The target is a hydroxymyristoyl-ACP dehydratase from unclassified Zetaproteobacteria.

Target sequence: MSDFFTHSIDIPADHPCFEGHFPGFPVFPAVAQLSLLTEAIAILHGGRCVIAAIASAKFLSPLGPGATVIVELRQRGDNSIDFVIRTAALVVAKGKLTYRMVEP

Starting minibinder: SPYKNLKEVMEEIERRFEEEGDIEETLRKVRRILREAEKTAKPRERAMIRDALGIVERGLREGEPQEAKELLKAVYEFYLEFFAQ

The predicted pose of the binder on its target:
Amino acid sequence: MSDFFTHSIDIPADHPCFEGHFPGFPVFPAVAQLSLLTEAIAILHGGRCVIAAIASAKFLSPLGPGATVIVELRQRGDNSIDFVIRTAALVVAKGKLTYRMVEP
Amino acid sequence: SPYKNLKEVMEEIERRFEEEGDIEETLRKVRRILREAEKTAKPRERAMIRDALGIVERGLREGEPQEAKELLKAVYEFYLEFFAQ
């Protein structure tokens, strides 16, 4: 469908965001996951964006080092998207957001 | 710090969001609560507080306080389910 888009991202095992987050249990932070969403939206729409609102969000599984992440975007309106962040095995996060494109 | 643990910090934050008032002003109060709690938090809790601070500060800086409120709620619920107790 033309309203559905996927983007795959490798999370390096040595990504700096894992330092201290958390000792004994590395977890990719929620703010870093927002960057995965904006990256995917930027690719989908050909330009930089900011998330203007999160209508809903739920984090279901921790995202660990070395994972391959799939960002799924379903366009729902001019600036509204349903998102899923997942691995092959697990849904990491899902929700609904609005965004706006940023002029260069 | 007047807070014994992350749960007490987040309960206070929830109370502030339940108060009627300007959401941006509420975020500034929440930022102060989080900064105070950070001073005495144990390492794992301190990392979670720093995540919450990052969300709040991004919302204030970017002018998107409703986004910050919703994201903070979602992250806090996840930390409660996964790390609490």

All structures and binding outcomes here come from computed models of the complex, not from measurements.

What do the binder substitutions M10W and M48V do? M10, in helix 1, has no consistent target contact, while M48, in helix 3, rests against target F22.

Result: The candidate comes out far ahead in the prediction and becomes the working design. V48 still meets F22, W10 stays off the interface, and binder V75 and Y79 gain contact with target A30. A smaller side chain at 48 may let the binder settle closer, but neither substitution is tested alone.

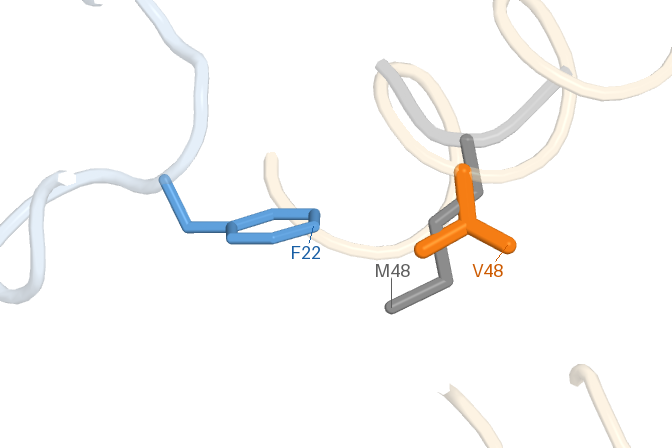
M48V beside target F22, with the old side chain gray, the new one orange and target residues blue. These views use one predicted model apiece and draw its polar contacts as dashes; the discussion ignores those that don't recur across predictions.

How do E67A, Y79F and F83D fare in helix 4? E67 hydrogen-bonds to the backbone of target I54, Y79 bonds to target H21 and the A30 backbone, and F83 touches target F22.

Result: The calculation strongly disfavors them. A67 and F79 keep nonpolar contacts but cannot make those bonds, and D83 leaves F22. Any of these losses could contribute.

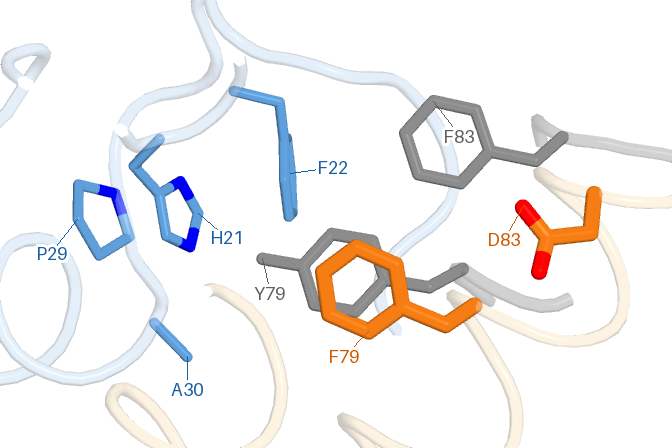
Y79F and F83D with target H21, F22, P29 and A30.

What about R44N with E67K? R44, in helix 3, lies against target F22, and E67 against target A53 and I54.

Result: This candidate comes out behind in the prediction. N44 retains F22, and K67 bonds to the backbone of target I51. The charge reversal may be unwelcome, but the contacts offer no clear explanation.

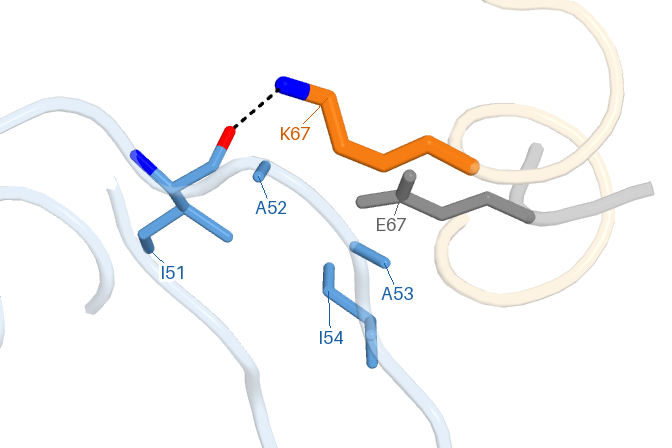
E67K with target I51, A52, A53 and I54.

What follows from R44Q, Q66R and V75D? R44 touches target F22. In helix 4, Q66 is off the interface and V75 sits against target A30 and F59.

Result: The calculation favors the trio, which joins the working design. Q44 and D75 only graze the target, and R66 stays clear. The binder shifts, E64 forms a salt bridge with target R100, and both E64 and E67 reach target V50. The gain may come from this repositioning, which cannot be traced to one substitution.

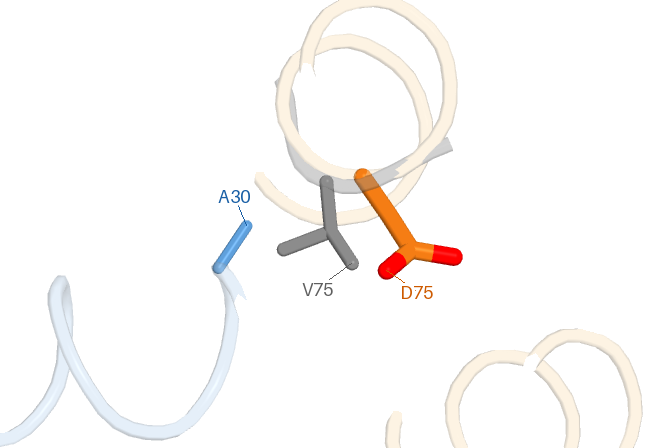
V75D near target A30, with the designs superimposed.

What happens with A47L and E67D? A47, in helix 3, sits against target G20 and H21, while E67 now touches target V50 and bonds to the I51 backbone.

Result: The pair falls far behind in the prediction. The binder docks differently, with L47 against target H21, F22, F25 and V27, and D67 against I54 without the bond. Leucine's bulk or aspartate's shorter reach could be responsible.

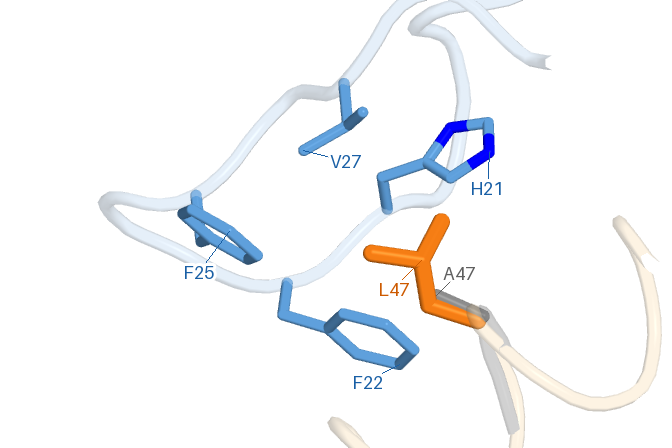
A47L with target H21, F22, F25 and V27, with the designs superimposed.

How does D51N compare? D51, in helix 3, hydrogen-bonds to target H21 and touches V31.

Result: The prediction is about level, so D51 stays. N51 only brushes target H21 and P29, while binder D75 gains a bond to the target V31 backbone. The charge and the H21 bond appear dispensable.

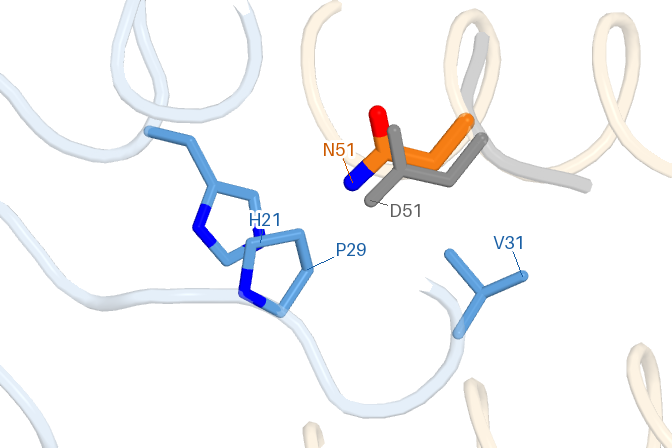
D51N with target H21, P29 and V31.

What do F78T, F82I and F83V do at the end of helix 4? F78 nestles among target V27, P29, A30 and F59, F82 meets target P62, and F83 meets target F22.

Result: They are heavily disfavored by the calculation, which finds no reliable placement for the binder. Smaller, branched side chains probably cover this nonpolar patch less well than the rings, though their separate effects are unknown.

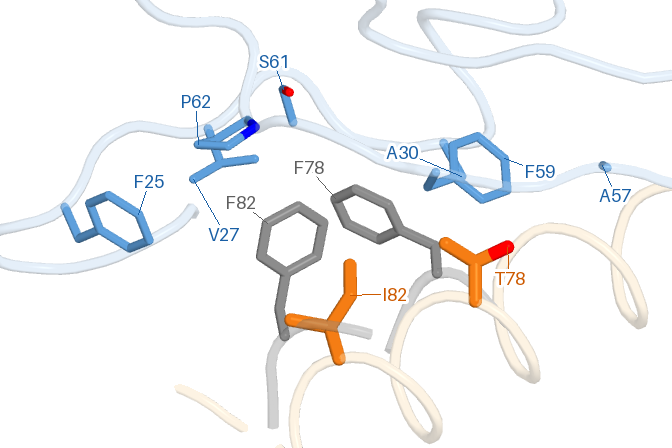
F78T and F82I superimposed on the earlier complex, near target F25, V27, A30, A57, F59, S61 and P62.

What is the effect of A74Q? A74, in helix 4, lightly touches target A30, L34, I54 and F59.

Result: The candidate lands far behind in the prediction. The binder adopts another arrangement, with Q74 just grazing target K58. A long polar side chain probably does not fit the nonpolar space around alanine.

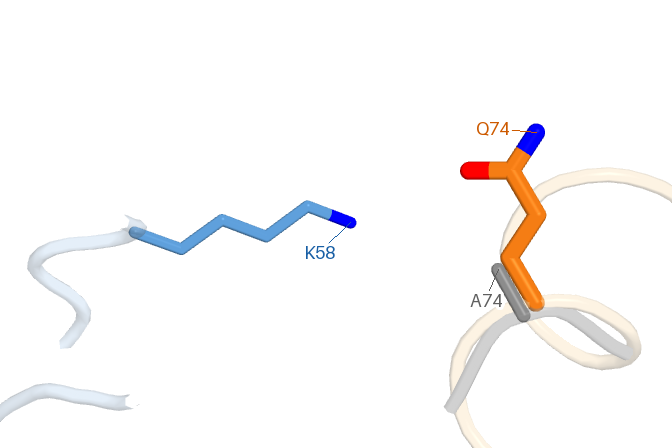
A74Q near target K58, with the designs superimposed.

How do D51Q and R66Q perform? D51 bonds to target H21, and R66 has no lasting target contact.

Result: The calculation sees little difference, and neither is kept. Q51 rests on target P29 and V31, and Q66 skims target A52. Again, losing the H21 bond seems tolerable.

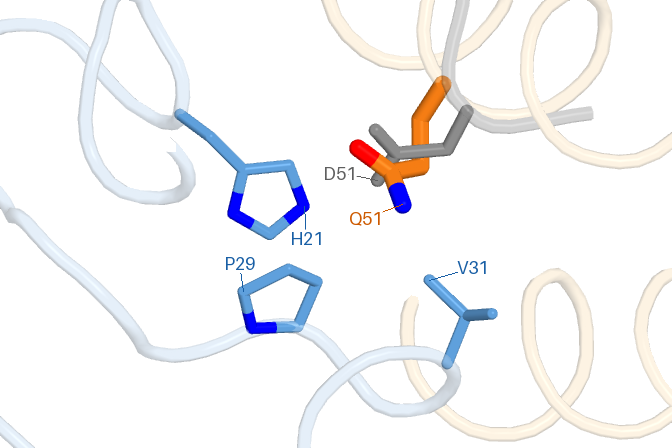
D51Q with target H21, P29 and V31.

What does A47T do where alanine meets target G20 and H21?

Result: It roughly ties in the prediction, so A47 remains. T47 bonds to the target G20 backbone and touches H21 and F22. The bond may merely repay the cost of taking a hydroxyl out of water.

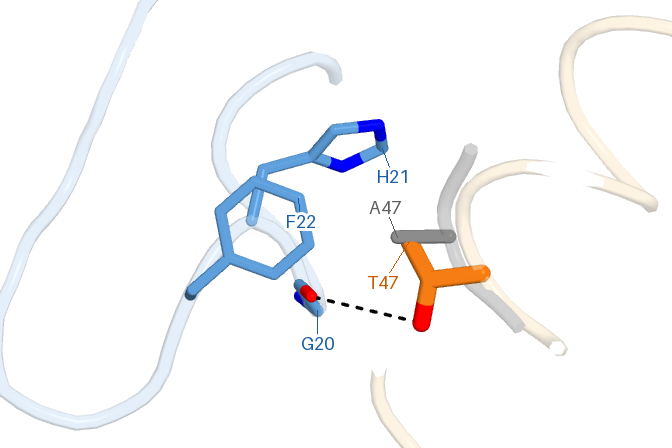
A47T with target G20, H21 and F22.

What comes of V48I, D51F and E67L? V48 touches target F22, D51 bonds to target H21, and E67 bonds to the target I51 backbone.

Result: The calculation strongly disfavors this candidate. I48 keeps F22 and F51 lies against target H21, P29 and V31, but L67 hardly reaches I51 and the binder shifts. Added bulk in helix 3 or the lost bonds may outweigh the extra nonpolar surface.

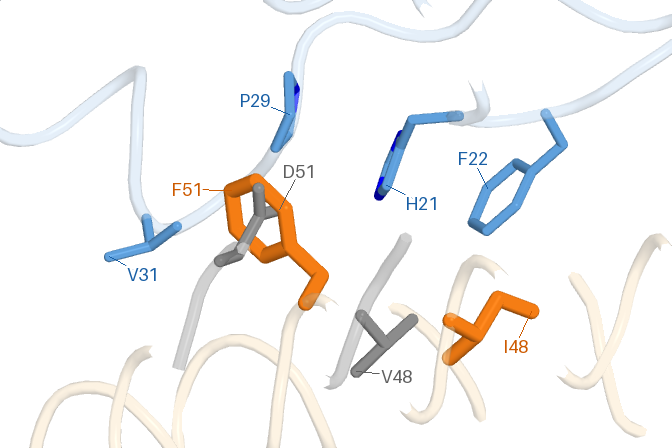
D51F and V48I with target H21, F22, P29 and V31.

How does D51N combine with E67D? The existing residues bond to target H21 and the I51 backbone, respectively.

Result: The combination comes out far behind in the prediction, with no dependable docking arrangement. Since D51N alone changes little, suspicion falls on the shortened side chain at 67, or on the pairing.

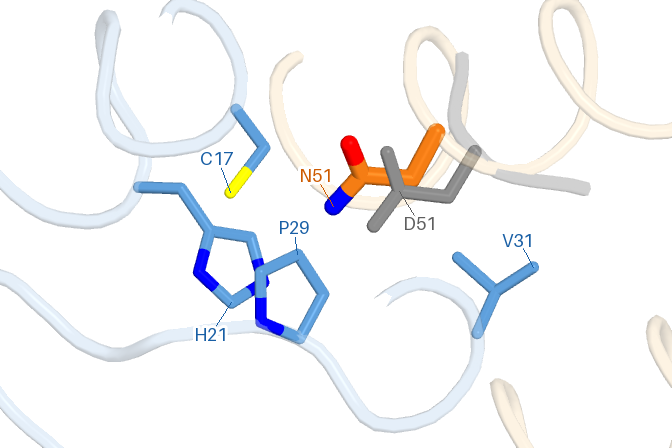
D51N with target C17, H21, P29 and V31.

What about A47H and D51E? A47 adjoins target G20 and H21, and D51 contacts target H21 and V31.

Result: The prediction scarcely moves, and the working design stands. H47 touches G20, while E51 keeps the H21 bond and meets target P29 and V31. Both positions appear to accommodate some larger polar residues.

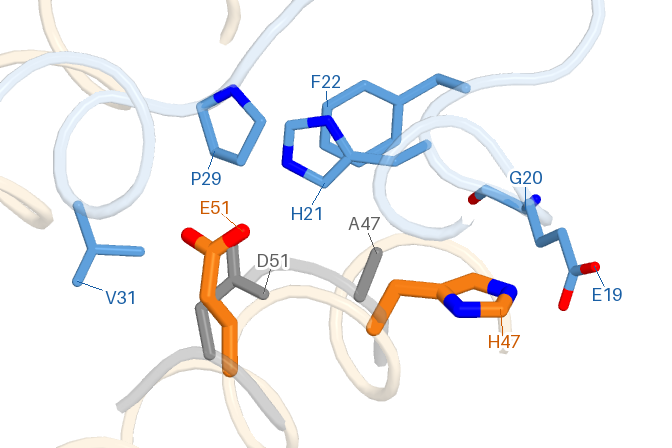
D51E and A47H with target E19, G20, H21, F22, P29 and V31.

How does E64Y fare? E64, in the loop before helix 4, touches target V50 and forms a salt bridge with R100.

Result: Tyrosine is strongly disfavored by the calculation. Y64 lies against target V50 and V102, but the binder shifts and E67 loses its bond to the target backbone. A neutral ring apparently cannot replace the charge pair in holding this end in place.

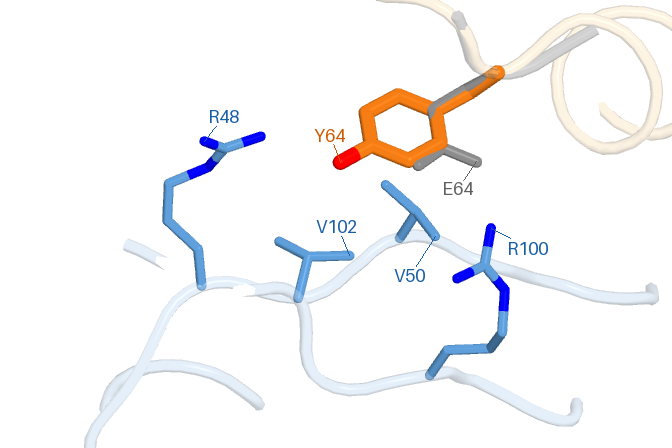
E64Y with target R48, V50, R100 and V102.

What does A74G do, given alanine's light contact with target A30, L34, I54 and F59?

Result: Glycine comes out far behind in the prediction. G74 grazes target A57 and F59, the binder slides, and binder E64 loses its salt bridge to target R100. Alanine's methyl group may set the spacing, and glycine also tends to destabilize helices.

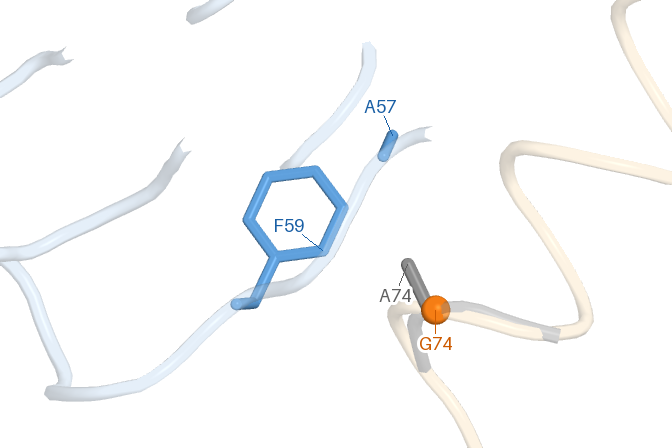
A74G with target A57 and F59, with the designs superimposed.

What happens with E77M and F78W in helix 4? E77 brushes target A57, and F78 contacts target V27, P29, A30 and F59.

Result: The calculation heavily disfavors the pair and cannot place the binder with confidence. Tryptophan may be too large for this site, although the lost charge at 77 could also matter.

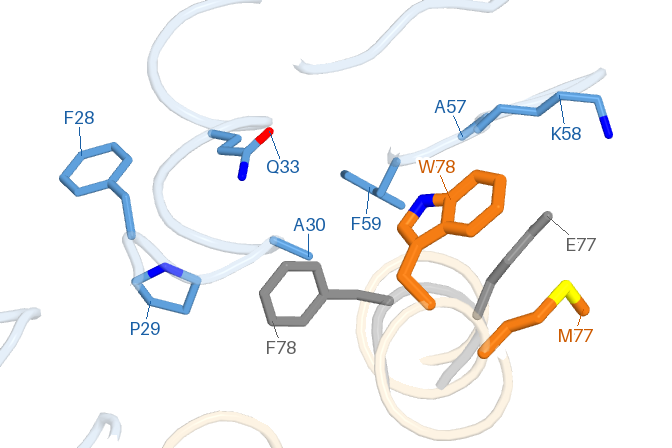
F78W and E77M superimposed on the earlier complex, near target F28, P29, A30, Q33, A57, K58 and F59.

How does E81D compare? E81, late in helix 4, only skims target F59.

Result: It comes out ahead in the prediction and enters the working design. D81 forms a salt bridge with target K58, touches F59 and bonds to its backbone, while binder F78 gains target F22. The shorter side chain seems to fit better against this strand.

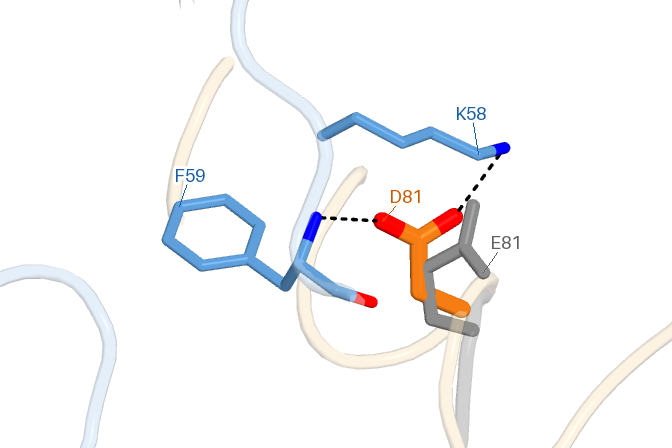
E81D with target K58 and F59.

What does D81Q do where aspartate pairs with target K58 and bonds to the F59 backbone?

Result: The calculation rates it about equal, so D81 stays. Q81 keeps contact with F59 but makes neither polar interaction. Those interactions therefore may not explain aspartate's advantage over glutamate, and the F59 contact shared by D81 and Q81 may matter more.

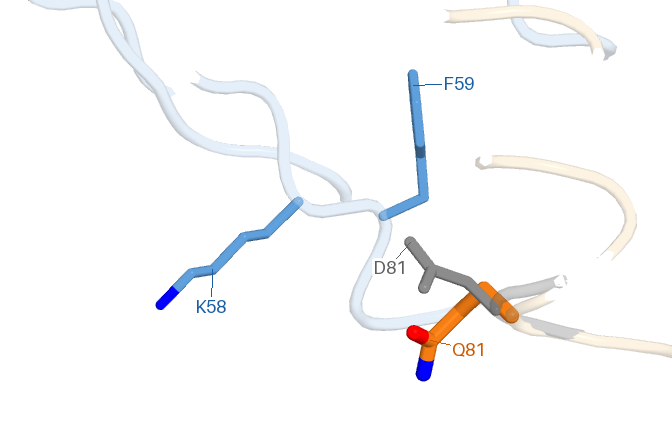
D81Q with target K58 and F59.

The best design carries M10W, R44Q, M48V, Q66R, V75D and E81D. It comes out far ahead of the start in the prediction, with a confidently modelled interface.

Final sequence: SPYKNLKEVWEEIERRFEEEGDIEETLRKVRRILREAEKTAKPQERAVIRDALGIVERGLREGEPREAKELLKADYEFYLDFFAQ

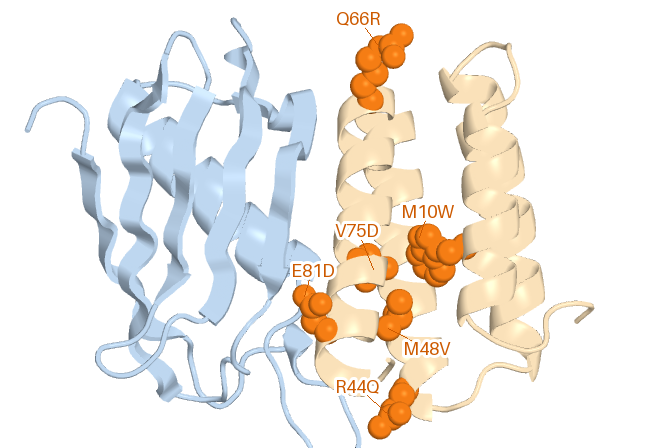
The whole final complex, with the target pale blue, the binder pale orange and side chains that differ from the start as orange spheres.

Against this target, the predictions favor binder phenylalanines at 78, 82 and 83, covering the nonpolar surface around target F22, F25, P29, F59 and P62. They also favor glutamate at 64 to pair with target R100, and glutamate at 67 to reach the target I51 backbone. The evidence for the rings and for 67 comes only from combined substitutions. Binder position 74 prefers alanine to both glutamine and glycine. Beside target K58 and F59, aspartate or glutamine serves at 81, with E77 also pairing with K58.

Helix 3 is more forgiving near target H21. Binder position 47 accepts alanine, threonine or histidine, and 51 accepts aspartate, glutamate or their amides. The predictions argue against replacing the phenylalanines, giving up the glutamates at 64 and 67, or adding nonpolar bulk in ways that push the binder out of position.